# Mutations of a minibinder against a Dietzia LLM class flavin-dependent oxidoreductase

Target sequence: TEAPTARIDKPQVMAGINVIVADTDEEAQREFTTLQQMFLDLRAGRRRKIQPPVDPAQFAGSSPGMLEISAVGSPETVKAQLDEFVERTGADELITVTYAFDPAVRNRSIELLAELWF

Starting binder, 68 residues: SFYRVDLPGASLLIFRRDGPLDPLDIEVSSEEDDDDDVAVYYIKYGGYWFALFAPADSEPVIEEEDRR

Computed backbone of the complex, before any changes:
Amino acid sequence: TEAPTARIDKPQVMAGINVIVADTDEEAQREFTTLQQMFLDLRAGRRRKIQPPVDPAQFAGSSPGMLEISAVGSPETVKAQLDEFVERTGADELITVTYAFDPAVRNRSIELLAELWF
Amino acid sequence: SFYRVDLPGASLLIFRRDGPLDPLDIEVSSEEDDDDDVAVYYIKYGGYWFALFAPADSEPVIEEEDRR
């Protein structure tokens, strides 16, 4: 081809965030405990298989650490959190990671995330 | 547009606001120490990479959707 293809500018900023979307904020917080457990295990040098959810009260008062970069809640809650995150970071691309013990919960979270993002 | 990468226990989505997605690549770490049931899967995209933990011998499933 004689015409150069238009160069698509590379994204200037890429940002990553953990995401759990459920029907309610309470349900999402329960599912989030799976990642909270994984984070504690990694900090303690333990590598366990992904664990089922536990009572969120077990993590009351714990330091968020790297889990501070997470969007957890109902679709409305997560939409607000992601909008703020993108605005704060200036991200051109967003990478989200969802850890969930139950495949149905993980798929539901992803479906809701895709719907609320667009 | 987005990529969706699925592994047991974990899913990663890459969203781009506009334009076509960059190529995505996945490499599996061979860190087979005292924890053989879990492997690290590196998702490489746009000069960055993310580590995902999933059972060894998992088959990552990659889907791309063009939302234009």
């Amino acid at each position: 081809t004689e015409a150069p293809t238009a160069r698509i500018d590379k994204p200037q900023v890429m940002a990553g965030i953990n995401v759990i979307v459920a029907d309610t904020d309470e349900e999402a917080q329960r599912e989030f405990t799976t990642l909270q457990q994984m984070f504690l295990d990694l900090r303690a040098g333990r590598r366990r298989k992904i664990q089922p959810p536990v009572d969120p009260a077990q993590f009351a008062g714990s330091s968020p650490g790297m889990l501070e970069i997470s969007a957890v809640g109902s679709p409305e809650t997560v939409k607000a959190q992601l909008d703020e995150f993108v605005e704060r970071t200036g991200a051109d691309e967003l990478i989200t990671v969802t850890y969930a013990f139950d495949p149905a919960v993980r798929n539901r979270s992803i479906e809701l995330l895709a719907e609320l993002w667009f | 547009s987005f990529y969706r990468v699925d592994l047991p226990g974990a899913s990663l989505l890459i969203f781009r606001r506009d334009g076509p997605l960059d190529p995505l690549d996945i490499e599996v770490s061979s860190e087979e120490d005292d924890d053989d049931d879990v492997a690290v899967y590196y998702i490489k995209y746009g000069g960055y990479w993310f580590a995902l933990f999933a059972p060894a011998d998992s088959e990552p499933v990659i889907e791309e959707e063009d939302r234009r």

All structures and outcomes below are computed predictions rather than laboratory measurements.

## 1. A10L + I14R

In the binder's second strand, Ala10 rests against target Tyr99 and Ile14 against target Ile95. Bearing both mutations, the binder is predicted to bind far less strongly than the starting design. No reliable bound arrangement emerges. A charge beside nonpolar Ile95 or crowding near Tyr99 could be responsible.

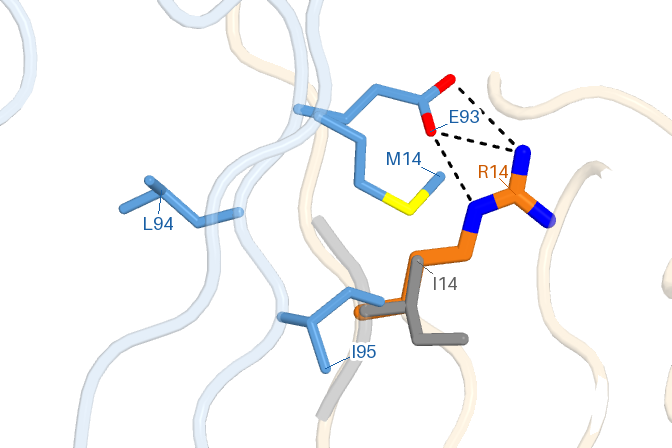
I14R near target Glu93, Leu94 and Ile95, with the old side chain gray, the new one orange and target residues blue. Dashes in these pictures mark polar contacts in a single prediction; the description keeps to bonds found in a majority of the models.

## 2. R67L

Arg67, near the binder's C-terminus, lies against target Phe118. R67L has essentially no effect on predicted binding. Leucine keeps the contact, suggesting that the charge is dispensable. The starting design remains the current lead.

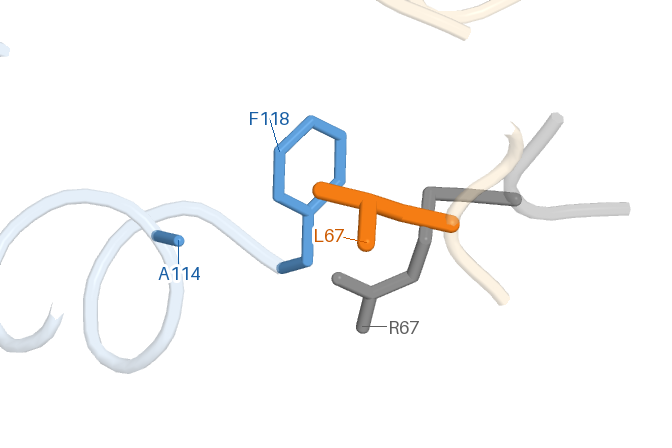
R67L with target Ala114 and Phe118.

## 3. F53Y

Phe53, in the binder's fifth strand, touches target Leu42 and hydrogen-bonds through its backbone to target Tyr99. The predicted outcome of F53Y is improved binding. Tyrosine keeps both interactions and also reaches target Met38, while binder Val38 gains contact with target Lys49. The longer side chain probably covers this nonpolar patch more fully. The mutant becomes the current lead.

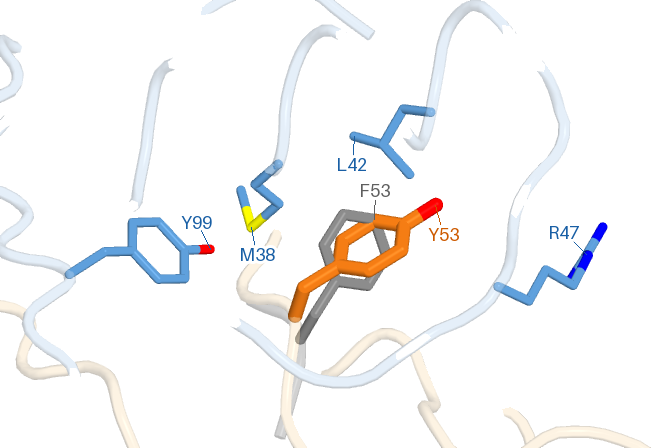
F53Y with target Met38, Leu42, Arg47 and Tyr99.

## 4. F15L + D22R

Binder Phe15 pairs its backbone with target Leu94 and sits among target Leu94, Thr96, Leu113, Trp117 and Phe118. Binder Asp22, in a loop, lies near the like charge of target Glu93. According to the prediction, this mutant binds better than the current lead.

Leu15 keeps all but the Thr96 contact, and Arg22 forms a salt bridge with Glu93 and touches target Gln12. Turning repulsion into attraction is a plausible cause, although the mutations are not tested separately. Both are carried forward.

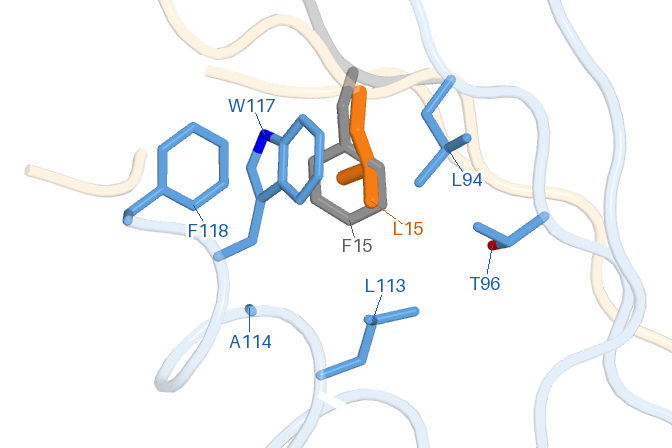
F15L with target Leu94, Thr96, Leu113, Trp117 and Phe118.

## 5. I14V

Binder Ile14 contacts target Ile95 across the paired strands. With I14V present, the binder's modelled hold on the target stays about the same. Valine, also β-branched and well suited to strands, still reaches Ile95, so the extra carbon seems unnecessary. The current lead keeps isoleucine.

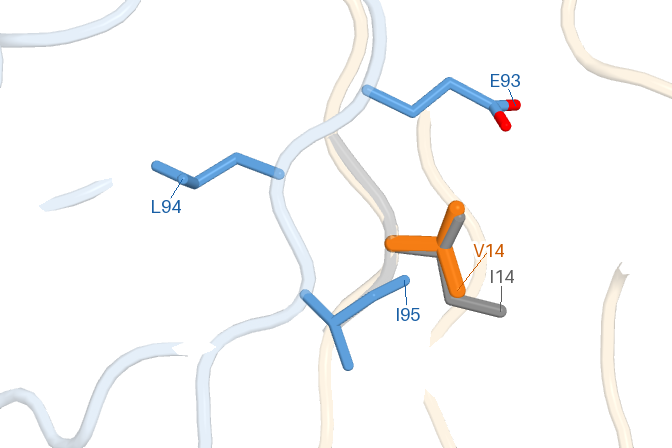
I14V with target Glu93, Leu94 and Ile95.

## 6. S11L + D36Y

Binder Ser11 pairs its backbone with target Thr98 and touches target Arg106 and Ile110; binder Asp36, in a loop, forms a salt bridge with target Arg47. The computed change in binding is a large decrease, and the pair is dropped.

Leu11 retains these contacts, but Tyr36 makes no lasting ones, and binder Arg4 and Leu15 lose contact with target Ile110 and Leu94, respectively. The missing salt bridge, a poor fit of leucine, or both may be to blame.

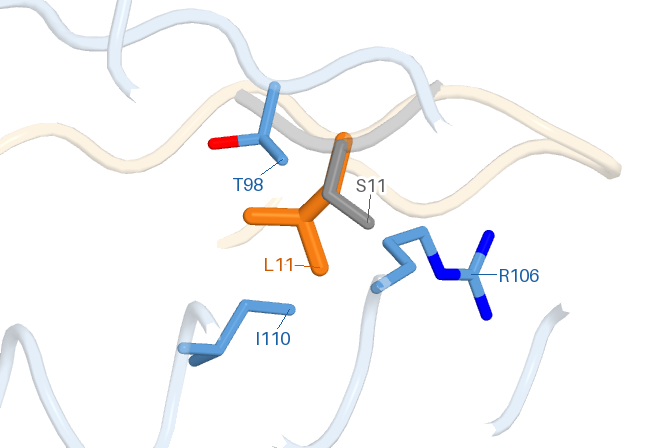
S11L with target Thr98, Arg106 and Ile110.

## 7. R16M + R22L

The binder's loop residues Arg16 and Arg22 both touch target Glu93, Arg22 through a salt bridge. Carrying these mutations, the binder is expected to bind less strongly. Met16 still touches Glu93, but Leu22 disengages, and binder Tyr45 loses its hydrogen bond to Glu93. Nonpolar side chains presumably leave this carboxylate short of partners. Both arginines stay.

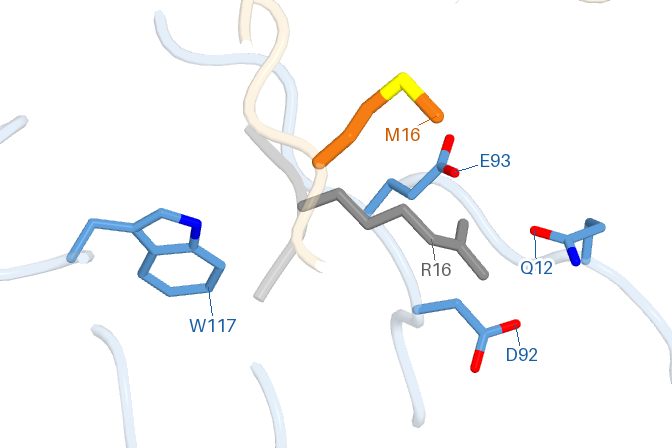
R16M with target Gln12, Asp92, Glu93 and Trp117.

## 8. V38L

Val38, in the binder's fourth strand, lies along the target loop of Arg47, Arg48 and Lys49. V38L leaves predicted binding about unchanged and is not adopted. Leucine adds contact with target Met38 and a backbone hydrogen bond to Arg47, but binder Pro55 loses Lys49. The gains and loss may offset each other.

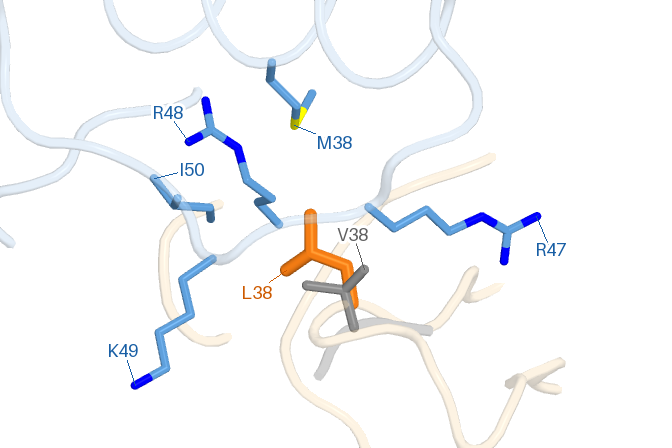
V38L with target Met38, Arg47, Arg48 and Lys49.

## 9. G47D

Binder Gly47 sits in a loop and has no persistent contact with the target. The computed outcome of G47D is an improvement in binding, and the mutant becomes the current lead. Asp47 also stays clear of the target, while binder Arg16 gains a backbone hydrogen bond to target Trp117. The effect may be indirect, through the loop's shape; the contacts do not establish a cause.

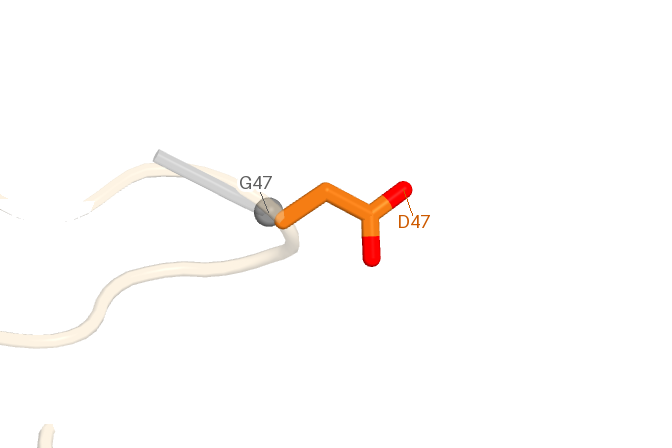
G47D, with no target residue near enough to be drawn.

## 10. V38L

V38L is now made alongside binder Asp47, with Val38 still against target Arg47, Arg48 and Lys49. According to the prediction, the mutant binds much like the current lead. Leucine additionally reaches target Met38 and Ile50, and binder Asp33 forms a salt bridge with target Arg47, but binder Pro55 again loses Lys49. Extra contact here seems to add little, and valine stays.

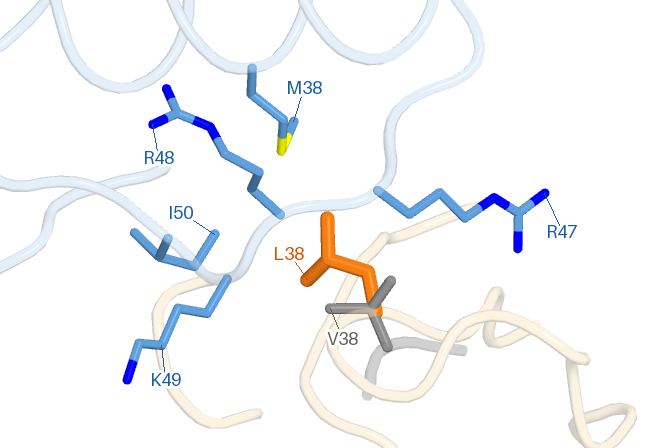
V38L with target Met38, Arg47, Lys49 and Ile50.

## 11. V38L + Y48F

Binder Val38 touches the same target loop, and Tyr48, in the binder's fifth strand, rests on target Met14. With both mutations present, the predicted hold on the target is about the same. Phe48 keeps the Met14 contact, and Leu38 again adds target Met38 and backbone pairing with target Arg47 as binder Pro55 loses target Lys49. Opposing effects could be hidden in the pair, which is not kept.

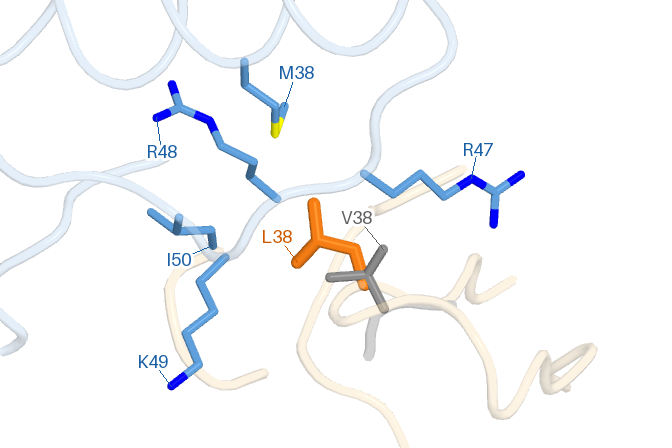
V38L with target Met38, Arg47, Arg48 and Lys49.

## 12. S11G

In the current lead, binder Ser11 pairs with target Thr98 and hydrogen-bonds to target Arg106. The computed change for S11G is a large decrease in binding. Glycine keeps the backbone pairing but loses Arg106, and neighboring Leu12 loses target Val97. Removing the hydroxyl and making the strand more flexible probably both contribute. Serine is retained.

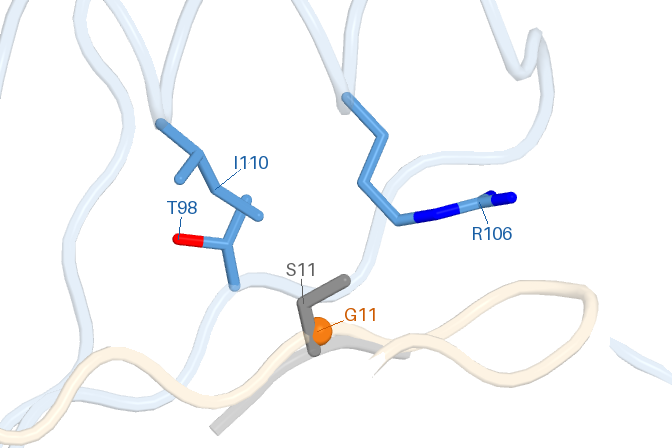
S11G with target Thr98, Arg106 and Ile110.

## 13. F2Y

Phe2, in the binder's first strand, lies against target Ile110, Ala114 and Phe118. Bearing F2Y, the binder is predicted to bind with roughly unchanged strength. Tyrosine loses Ile110 but keeps the others, suggesting that either ring serves on this nonpolar surface. Phenylalanine stays.

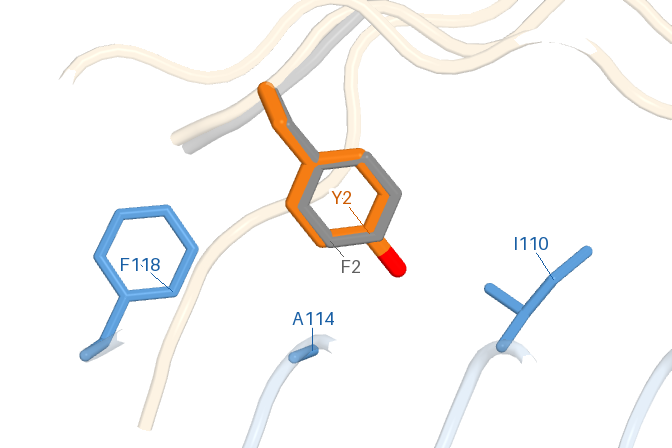
F2Y with target Ile110, Ala114 and Phe118.

## 14. Y48F

Binder Tyr48, which contacts target Met14, is now mutated alone. Y48F weakens predicted binding and is discarded. The ring still touches Met14, but the binder's arginines rearrange: Arg16 trades hydrogen bonds to target Gln12 and Trp117 for a salt bridge with target Asp92, and Arg22 loses Gln12. The hydroxyl may help organize this region, though its removal is tolerated alongside V38L, so any such role depends on context.

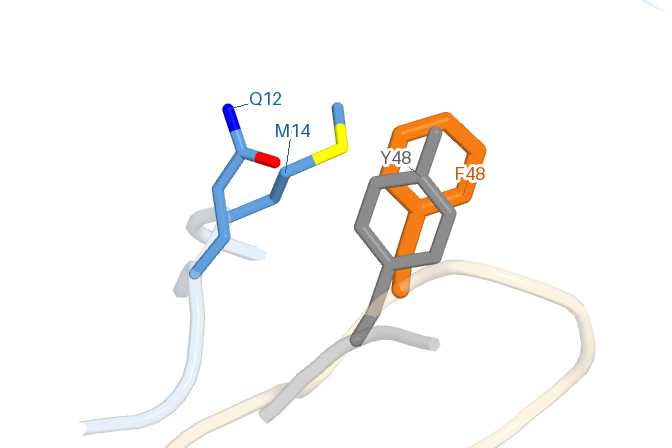
Y48F with target Gln12 and Met14.

## 15. R16Y

Binder Arg16 forms a salt bridge with target Glu93, a hydrogen bond to target Gln12 and a backbone hydrogen bond to target Trp117. The modelled outcome of R16Y is a decline in binding. Tyrosine merely rests against Glu93, and binder Tyr45 no longer packs there. As with methionine in mutant 7, an uncharged residue seems a poor substitute. Arginine stays.

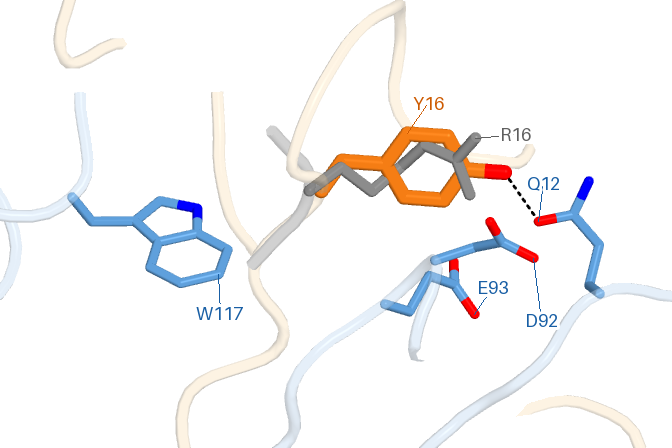
R16Y with target Gln12, Asp92, Glu93 and Trp117.

## 16. R17Q + Y53H

Binder Arg17 forms a salt bridge with target Asp83 and touches target Trp117, while binder Tyr53 engages target Met38, Leu42 and Tyr99. According to the prediction, this mutant binds far worse than the current lead, which stands.

Gln17 keeps Trp117 and pairs its backbone with target Asp92 but loses the salt bridge. The smaller, more polar His53 only grazes Tyr99. Either loss could account for the decline.

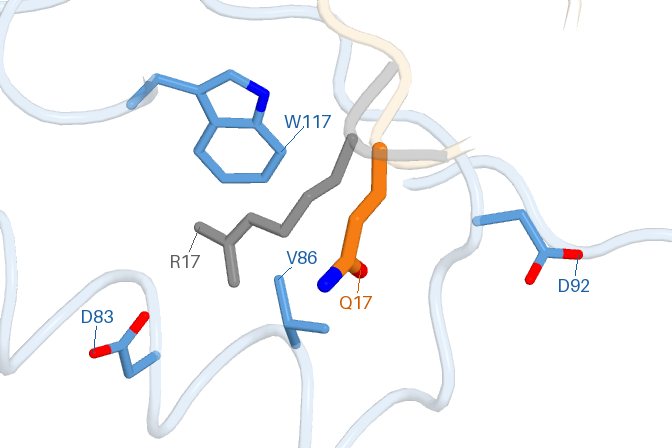
R17Q with target Asp83, Val86, Asp92 and Trp117.

## 17. L15W

Binder Leu15 sits among target Leu94, Leu113, Trp117 and Phe118. With L15W present, the binder's hold is expected to loosen greatly. Tryptophan adds contact with target Ala114 and a hydrogen bond to target Thr96, but binder Phe2 loses Ala114 and Phe118, and binder Arg4 loses target Ile110. The bulky indole probably displaces the first strand at a site that accommodates leucine or phenylalanine. Leucine is kept.

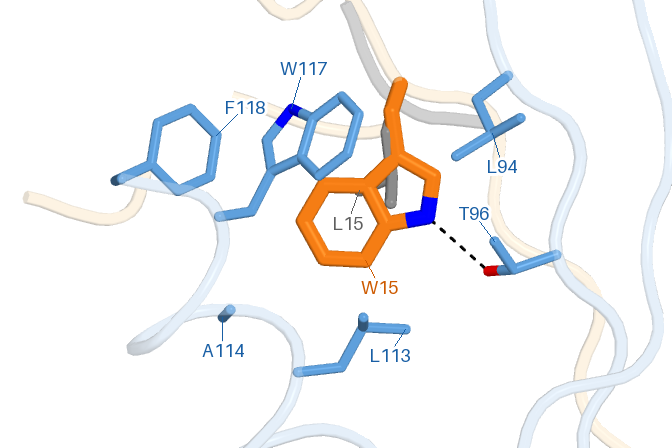
L15W with target Leu94, Thr96, Leu113, Ala114, Trp117 and Phe118.

## 18. V40L + F50L

Val40, in the binder's fourth strand, only brushes target Arg47, while Phe50, in the fifth, lies against target Met14 and Ile95. The computed change in binding is a large decrease, and neither mutation is kept. Leu40 makes no lasting contact, and Leu50 loses Met14 and only skims target Ile95 and Val97. Losing the broad aromatic ring is a likely cause, though V40L may contribute.

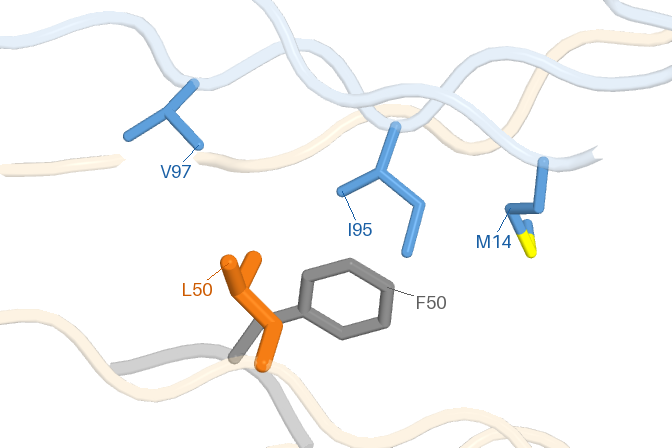
F50L with target Met14, Ile95 and Val97.

## Final design

The best design carries F15L + D22R + G47D + F53Y. It has a confidently modelled interface and is predicted to bind far better than the starting binder.

Final sequence: SFYRVDLPGASLLILRRDGPLRPLDIEVSSEEDDDDDVAVYYIKYGDYWFALYAPADSEPVIEEEDRR

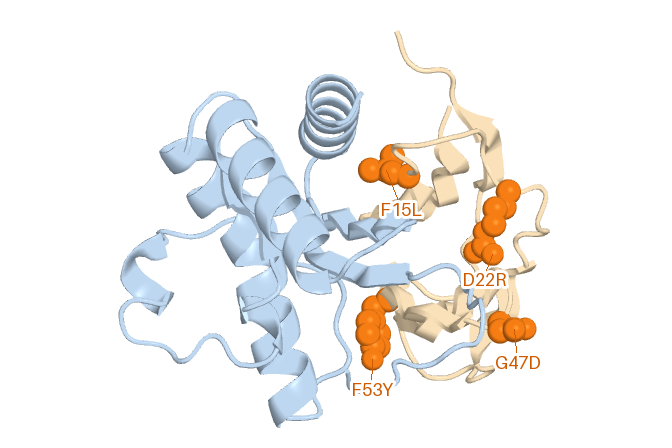
The final complex, with the target pale blue, the binder pale orange and side chains that differ from the start as orange spheres.

The predictions favor a binder whose residues 9 to 15 pair with the target backbone from Ala100 to Leu94. On one face, binder Leu12, Ile14 (or valine), Phe50 and Leu52 cover target Met14, Ile95 and Val97. On the other, an aromatic residue at binder position 2 and a moderately sized hydrophobe at 15 meet the target's helical surface from Ile110 to Phe118, while binder Ser11 hydrogen-bonds to target Arg106.

Around this core, the models favor binder arginines at 16 and 22 facing target Glu93, and probably at 17 facing target Asp83. They also prefer tyrosine at binder position 53, against target Met38 and Leu42, and at 48, as well as aspartate over glycine at 47.

The predictions argue against glycine at binder position 11, tryptophan at 15 and uncharged residues near target Glu93 in place of the arginines. Additional contacts, as with binder Leu38, do not by themselves improve predicted binding.